# Reading a minibinder interface on a tail collar domain

A phenylalanine flanked by leucine and proline sits in a loop near the C-terminus of the tail collar domain from Rivihabitans pingtungensis. It marks one end of the site considered here, which continues across a short helix to a serine and an alanine. The binder was a 63-residue miniprotein presenting two helices to this surface. All structures came from models, and every effect on binding was predicted from them rather than measured.

Target sequence: MEAFIGTIMPWAGNYVPQGWLACDGATYSFMQQSQFQALYAVIGNTYGGSSAAQTFAVPDLRGRVPMGAGNALRPGTVTTLSVGAGTTQLPALAVNYIICYNGLFPMRDD

Starting binder: QSEAERERKRALREPILIILNAIRMFEEAMKRVPEGSRRWRHLKQMRRKAYANLAEVRRELAQ

Predicted structure:
């Protein structure tokens, strides 16, 4: 299965695979770390950093549930979800999330 | 007017060049797959996002 740059997925492995970054909110310099330039082009500063400072950030999904974005809830927005009344508890399992910065283009196989 | 503002505007030119280069790479990759294929559509989506981000940096430069 091929992943394109900017793909986010859950990951259960012990190490982040080559070509991927942990979705831990880290900021990167795309001038000093040129391997991240394509990822910056795709996600911009949606999740942080500053183009003027020549930086960008990956999403921070630690302790968060990803949800669909749209006009009412734009990409990069951090919000809270109301579930039931009072102190409702939901069972959850923490997994790591990763984002692709060095994607496999469809041209791997001729 | 201010030196800081001139430095900010100079710094924004590099993101623009980087995004333009990524768009070129996506377009080159699109040439190597059938138009309308799943792979072609994914590359087109990445190019669309890159153009949107390019527009955002250009708006920032014009401020």
């Amino acid at each position: 299965m091929e992943a394109f740059i900017g793909t986010i997925m859950p990951w259960a492995g012990n190490y982040v695979p080559q070509g991927w970054l942990a979705c831990d909110g880290a900021t990167y310099s795309f001038m000093q770390q040129s391997q991240f330039q394509a990822l910056y082009a795709v996600i911009g500063n949606t999740y942080g950093g500053s183009s003027a400072a020549q930086t960008f950030a990956v999403p921070d999904l630690r302790g968060r549930v990803p949800m669909g974005a749209g006009n009412a809830l734009r990409p990069g927005t951090v919000t809270t979800l109301s579930v039931g009344a009072g102190t409702t508890q939901l069972p959850a399992l923490a997994v790591n999330y990763i984002i692709c910065y060095n994607g496999l283009f469809p041209m791997r196989d001729d | 007017q201010s030196e800081a503002e001139r430095e900010r505007k100079r710094a924004l030119r590099e993101p623009i060049l980087i995004i333009l280069n990524a768009i070129r790479m996506f377009e080159e990759a699109m040439k190597r797959v059938p138009e309308g294929s799943r792979r072609w559509r994914h590359l087109k989506q990445m190019r669309r996002k890159a153009y949107a981000n390019l527009a955002e940096v250009r708006r920032e430069l014009a401020q």

Each round made one change to the working design, meaning the best binder so far, and was judged against it.

## Along the first helix

Round 1 changed alanine 29 to tryptophan, where the binder's small methyl group had touched the target's Phe105. The modelled interaction got stronger, and the change was kept. Trp29 lay against both Phe105 and Pro106 of the target, although binder Phe26 lost touch with Phe105. A broad indole probably covered these nonpolar rings better than alanine could.

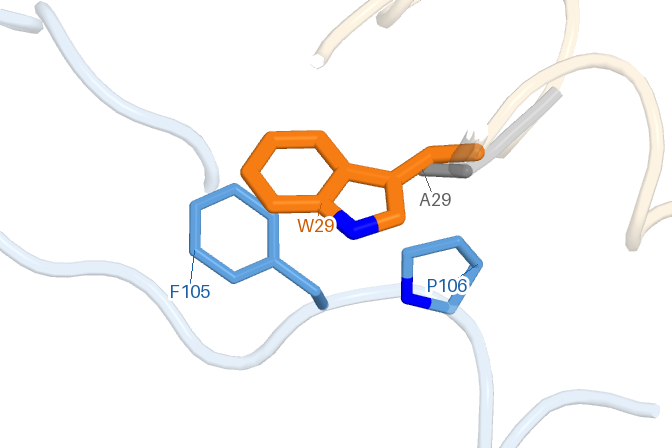
Alanine 29 to tryptophan beside target Phe105 and Pro106, with the old side chain gray, the new one orange and target residues blue. The close-ups each come from a single predicted structure, whose polar contacts are dashed; the text counts only contacts that most of the models share.

Round 2 took proline 15 to threonine. The proline had rested against the target's Phe30, Tyr40 and Ser51. Computed binding went up, so Thr15 joined the working design. It kept both aromatic contacts and hydrogen-bonded to the Ser51 backbone, while binder Glu14 traded target Met31 for a hydrogen bond to Gln54. Threonine's mix of methyl and hydroxyl seems suited to this partly polar spot, and removing a proline may also have relaxed the helix.

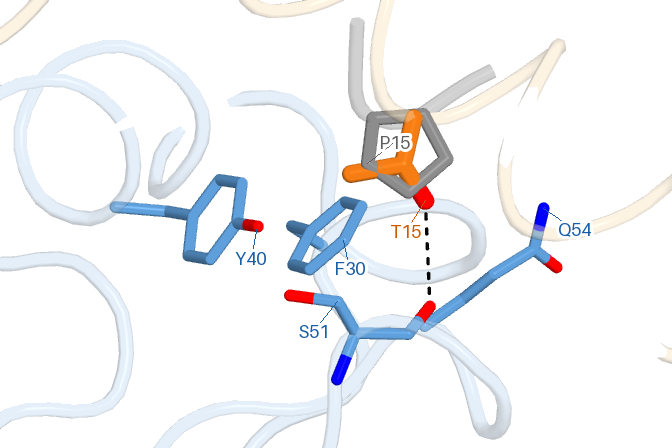
Proline 15 to threonine, with target Phe30, Tyr40, Ser51 and Gln54.

In round 3, the change was phenylalanine 26 to leucine, replacing a ring that touched the target's Val42. Predicted affinity fell sharply, and Phe26 stayed. Leucine contacted target Phe105 instead, and binder Ala50 came away from target Ala41. The smaller side chain may have left the space beside the target helix underfilled.

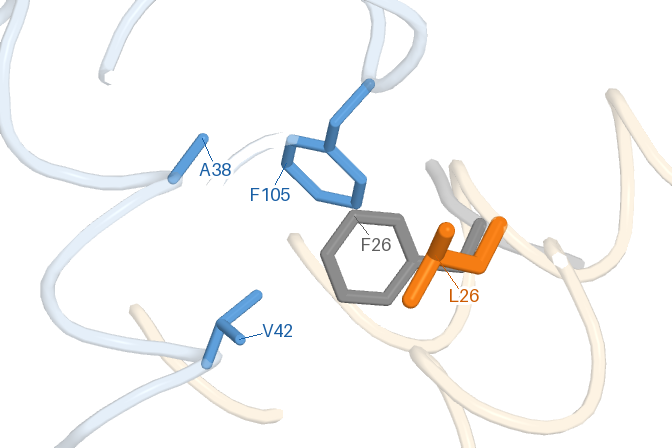
Phenylalanine 26 to leucine, with target Ala38, Val42 and Phe105.

Leucine 12 to glycine, in round 4, removed a side chain that covered the target's Ser51 and Ala52. This was predicted to destabilize the complex severely and was dropped. Glycine made no lasting contact, and the hydrogen bond from binder Thr15 disappeared, though binder Glu60 formed one to Ser51. Lost nonpolar cover and glycine's poor helix propensity could both have contributed.

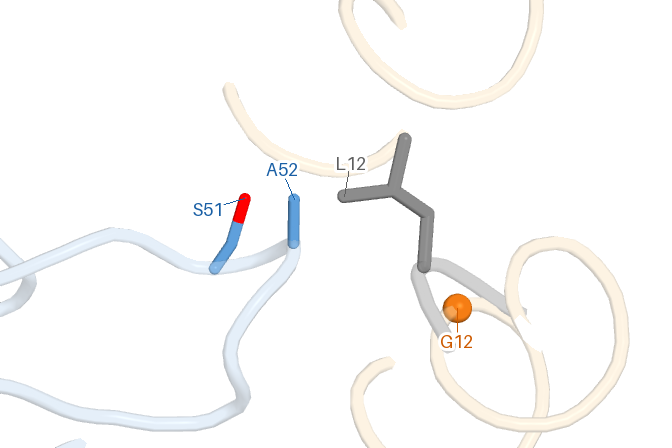
Leucine 12 to glycine, next to target Ser51 and Ala52.

## The target's terminal loops and its Phe30 patch

Round 5 changed arginine 39 to phenylalanine on the binder's second helix, where the arginine lay against target Leu104. The modelled interaction got much weaker, so the arginine remained. The new ring met target Phe4 instead. That hydrophobic pairing apparently could not replace what a long, positively charged side chain supplied.

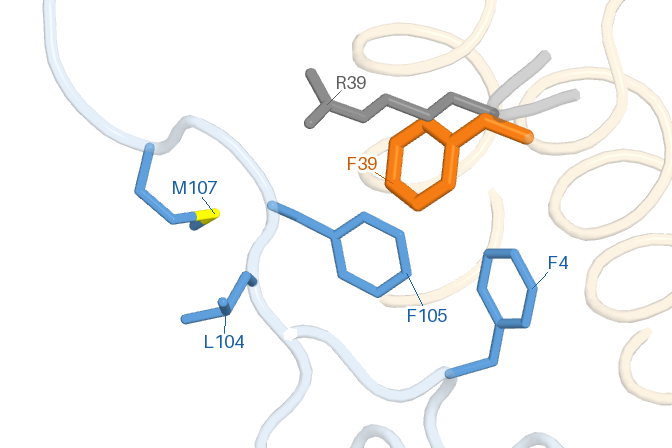
Arginine 39 to phenylalanine, among target Phe4, Leu104, Phe105 and Met107.

For round 6 it was isoleucine 18 to valine, at a position touching the target's Phe30, Met31 and Gln37. Predicted affinity rose, and Val18 was carried forward. Valine kept Phe30 and Gln37 but let go of Met31, while binder Phe26 picked up target Ala38. A shorter branched side chain may have let the helix settle more comfortably against the target.

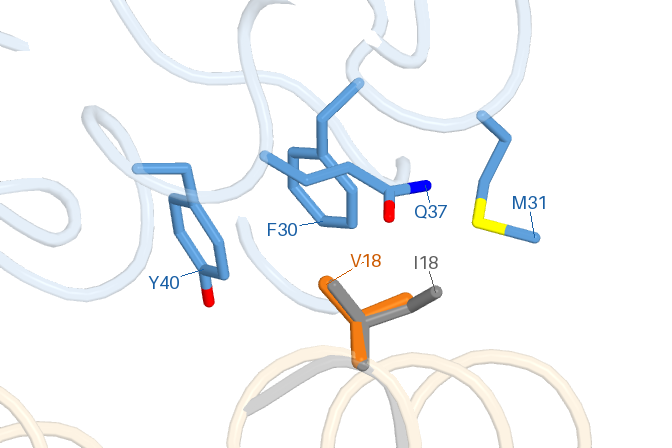
Isoleucine 18 to valine, with target Phe30, Met31, Gln37 and Tyr40.

Round 7 tried histidine 42 to methionine, where the binder's imidazole leaned on target Phe4. Computed binding held about level, and the working design kept His42. Methionine touched the same ring, as did binder Met46 in this variant. The contact did not seem to depend on histidine's particular chemistry.

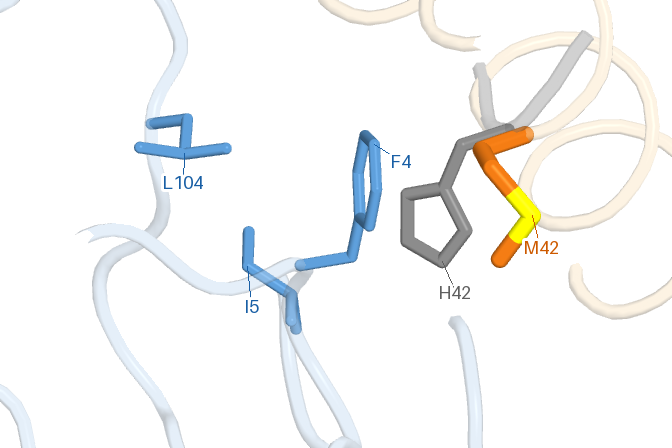
Histidine 42 to methionine, near target Phe4, Ile5 and Leu104.

Round 8 changed arginine 39 to glutamine. In the working design, this arginine now formed a salt bridge with the target's Glu2. Predicted affinity fell steeply, and the change was discarded. The variant could not be placed reliably on the target, so its contacts were unknown. Both glutamine and phenylalanine removed the positive charge, a plausible common cause, although the salt bridge had not appeared in earlier models.

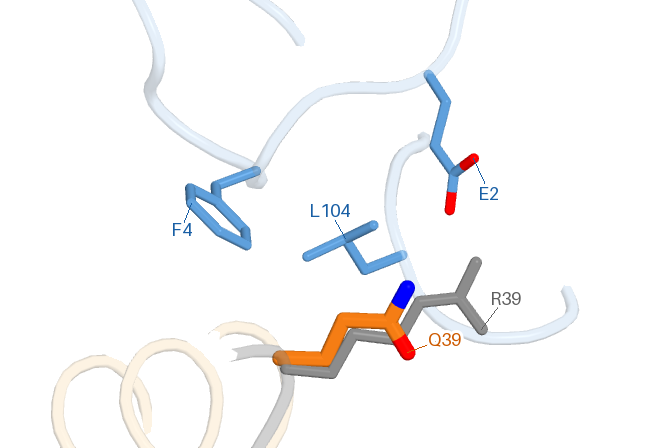
Arginine 39 to glutamine, overlaid on the earlier design's pose, with target Glu2, Phe4 and Leu104.

Arginine 32 to lysine followed in round 9, at a binder position that by then had no consistent partner on the target. The modelled interaction was essentially unchanged, and Arg32 stayed. Lysine found no partner either, as might be expected of a charge-preserving swap on the fringe.

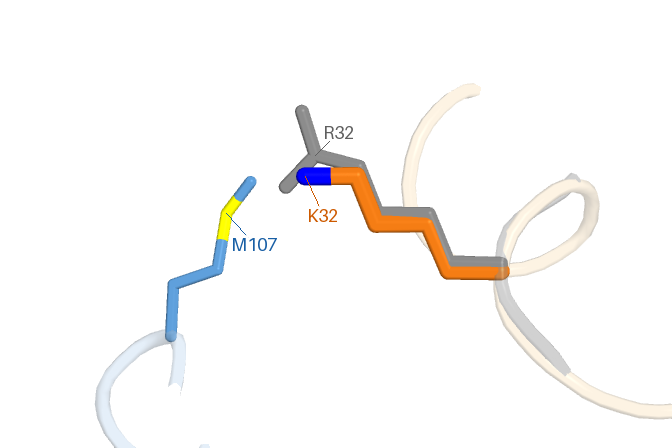
Arginine 32 to lysine, shown with target Met107.

## Around the target helix and out to the edges

Round 10 changed alanine 22 to valine, where the binder only grazed target Ala41. The change was predicted to destabilize the complex greatly and was set aside. No trustworthy binding arrangement emerged. Valine's extra methyl groups may have crowded the target helix, so the light contact need not have meant spare room.

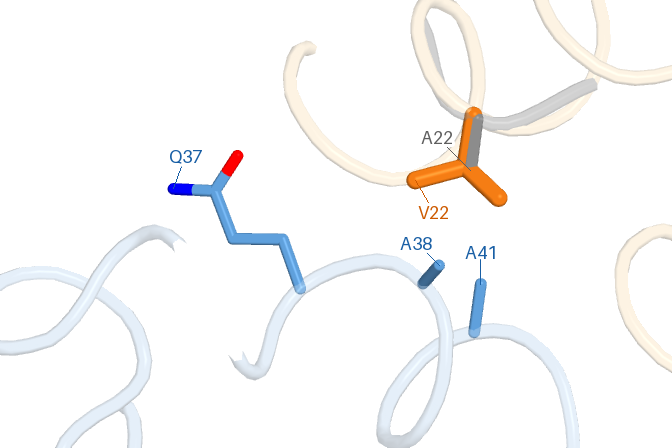
Alanine 22 to valine, overlaid on the earlier design's pose, with target Gln37, Ala38 and Ala41.

In round 11, arginine 38 to tyrosine replaced a binder side chain lying along target Phe4. Computed binding hardly moved, leaving Arg38 in place. Tyrosine also met Phe4, which suggested that either flat group could serve and that charge mattered little here.

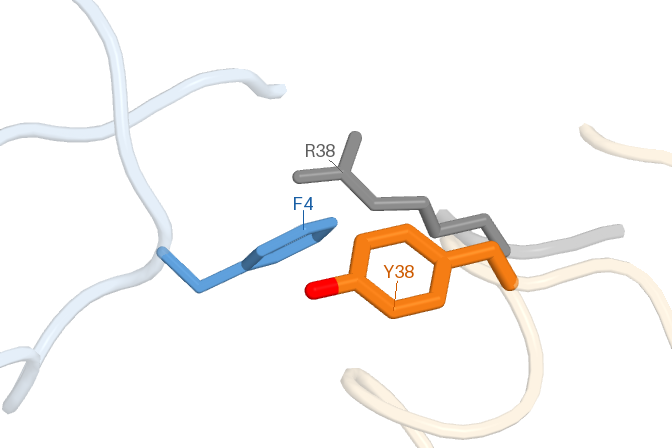
Arginine 38 to tyrosine, beside target Phe4.

Round 12 took leucine 12 to tyrosine, again at the binder position over target Ser51 and Ala52. The modelled interaction got weaker, and leucine was retained. Tyrosine reached the same residues, so the contacts did not explain the loss. Taken with glycine, the result suggested that a medium aliphatic side chain fitted this spot best.

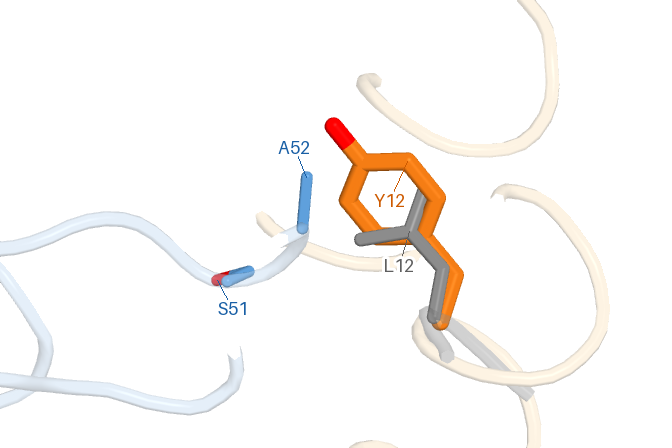
Leucine 12 to tyrosine, with target Ser51 and Ala52.

Phenylalanine 26 to tyrosine, in round 13, added a hydroxyl to the binder ring that now sat against target Ala38 and Val42. Predicted affinity fell a long way, and the change was not kept. The modelling gave no dependable complex. Given the leucine result, the site probably needed a full ring but had no room or polar partner for a hydroxyl.

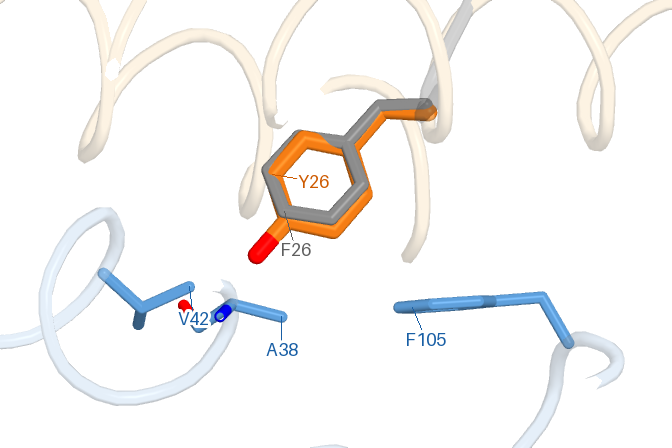
Phenylalanine 26 to tyrosine, overlaid on the earlier design's pose, with target Ala38, Val42 and Phe105.

## The face of the second helix

Round 14 changed leucine 43 to phenylalanine, where the binder touched target Phe105. Computed binding stayed much the same, so Leu43 remained. The ring kept that contact, while binder Phe26 gained target Ala41 and binder Trp29 gained target Ile5. Either hydrophobic side chain appeared adequate, and the added contacts brought no clear benefit.

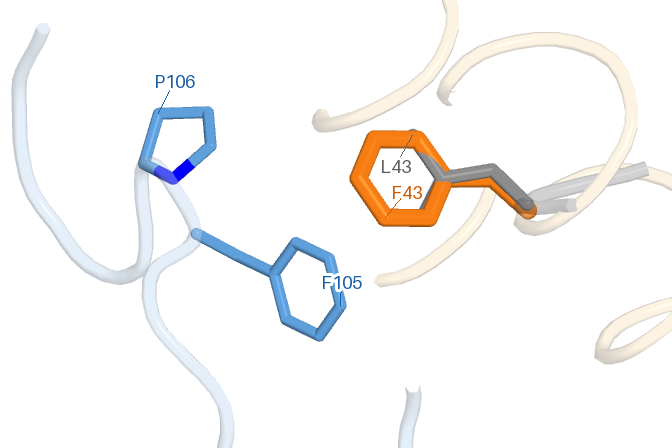
Leucine 43 to phenylalanine, beside target Phe105 and Pro106.

Round 15 tried asparagine 53 to tyrosine. The binder's amide had hydrogen-bonded to the backbone of target Tyr40 and Ala41. The modelled interaction got far weaker, and Asn53 was retained. Tyrosine touched the target's Tyr40 and Gly44 and hydrogen-bonded to its Asn45 and Ser51, but the backbone bonds were gone. Binder Phe26 also lost target Ala38, and binder Lys49 lost target Val42. The compact amide had probably satisfied backbone groups near the end of the target helix in a way the bulky ring could not.

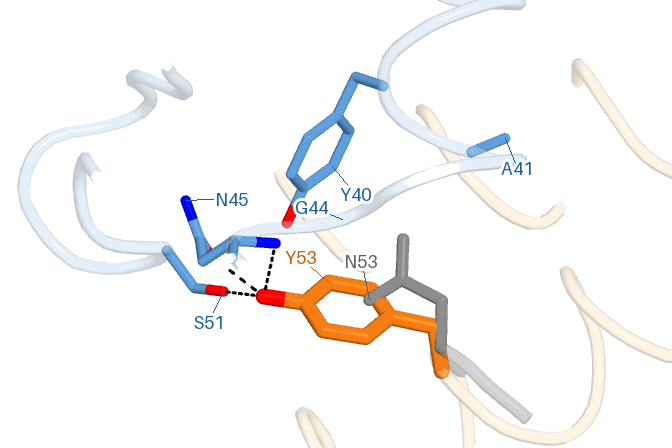
Asparagine 53 to tyrosine, with target Tyr40, Ala41, Gly44, Asn45 and Ser51.

Alanine 50 to glutamine came in round 16, at a binder methyl group facing target Ala41. Computed binding went down heavily, and the alanine stayed. The variant's position on the target was too uncertain to read. Two facing alanines imply a close approach, likely too tight for a long polar side chain.

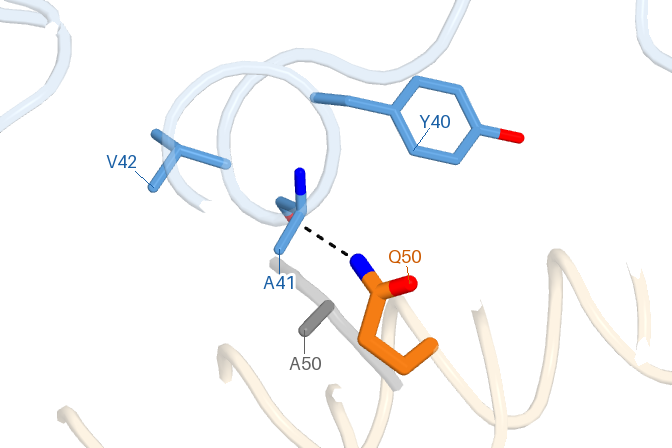
Alanine 50 to glutamine, overlaid on the earlier design's pose, with target Tyr40, Ala41 and Val42.

In round 17, methionine 46 to leucine altered a binder residue nestled among target Ile5, Val42 and Phe105. Predicted affinity was about the same, and Met46 was kept. Leucine held Ile5 and Val42 but not Phe105, and binder Phe26 slipped off target Ala38. Covering the aliphatic part of this patch may have been enough.

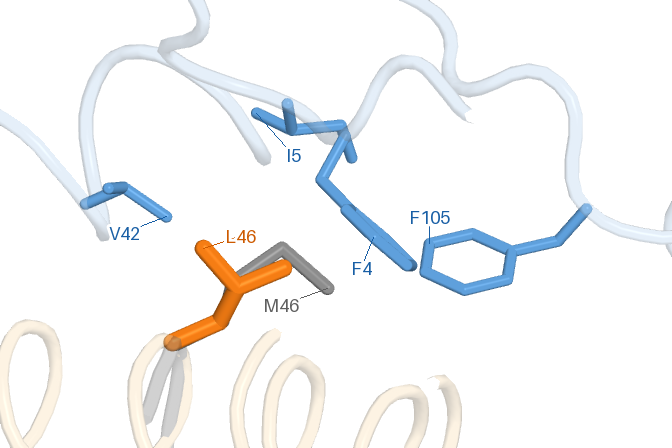
Methionine 46 to leucine, among target Phe4, Ile5, Val42 and Phe105.

## The first helix beside Phe30 and Gln54

Round 18 changed valine 18 to leucine, where the binder met target Phe30 and Gln37. This was predicted to destabilize the complex markedly, so valine stayed. Leucine additionally reached the target's Met31 and Tyr40, but binder Phe26 lost target Ala38. That contact had also been absent with isoleucine, so both larger side chains may have propped the helix away from its best seat.

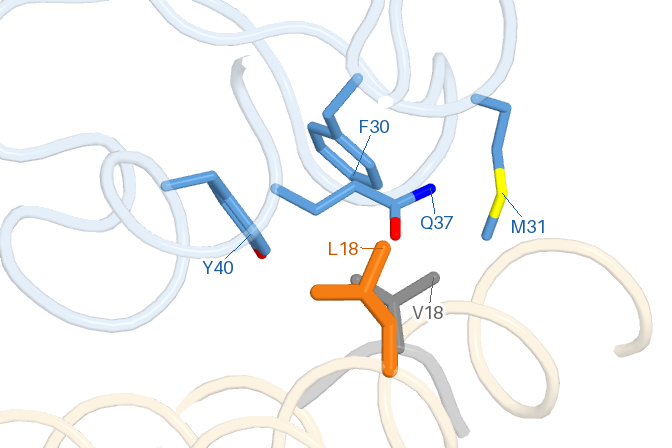
Valine 18 to leucine, with target Phe30, Met31, Gln37 and Tyr40.

Round 19 took glutamate 14 to histidine, replacing a binder carboxylate that hydrogen-bonded to target Gln54. The modelled interaction got much weaker, and Glu14 was retained. Histidine only brushed the target's Met31 and Gln54, and binder Phe26 again left target Ala38. The shorter, stiffer side chain probably could not reproduce glutamate's hydrogen bond.

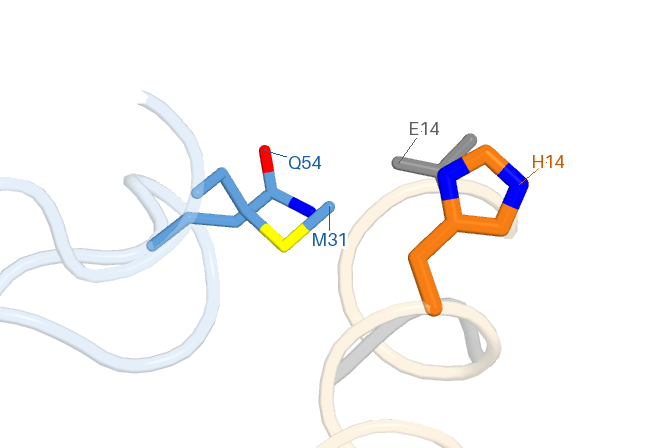
Glutamate 14 to histidine, near target Met31 and Gln54.

## What the target wants

The best design combined alanine 29 to tryptophan, proline 15 to threonine and isoleucine 18 to valine. Its computed binding was far stronger than that of the starting binder, and its interface was modelled with confidence.

Final binder: QSEAERERKRALRETILVILNAIRMFEEWMKRVPEGSRRWRHLKQMRRKAYANLAEVRRELAQ

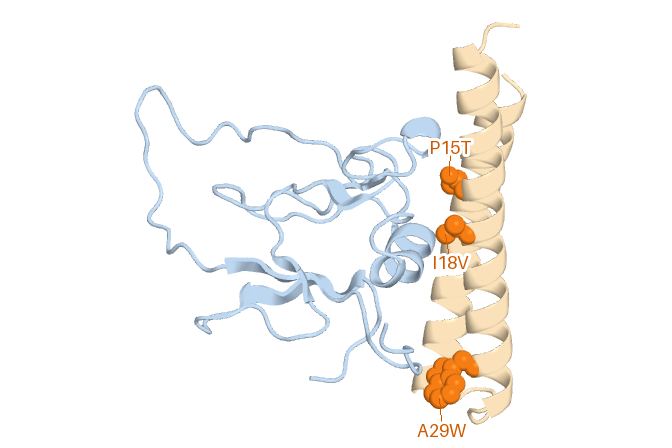
The whole final complex, with the target pale blue, the binder pale orange and the side chains that differ from the start as orange spheres.

At the target's loops, the predictions favored a large aromatic at binder position 29 over Phe105 and Pro106, and arginine at 39 near Glu2. Binder positions 38, 42, 43 and 46 each tolerated an alternative that preserved nonpolar contact, and lysine served as well as arginine at 32.

Along the target helix, they favored a close fit: phenylalanine at binder position 26 against Ala38 and Val42, alanines at 22 and 50 by Ala41, and asparagine at 53 bonding to the backbone. At the far end, they preferred compact Val18 by target Phe30, Leu12 over target Ser51 and Ala52, and hydrogen bonds from Thr15 to the target's Ser51 backbone and from Glu14 to its Gln54.

The changes to avoid, according to the models, were added bulk at binder positions 18, 22, 50 and 53, leucine or tyrosine at 26, glycine or tyrosine at 12, and loss of the charged side chains at 14 and 39. Touching more of the target did not reliably raise predicted affinity, and the size and chemistry of each side chain had to match its spot.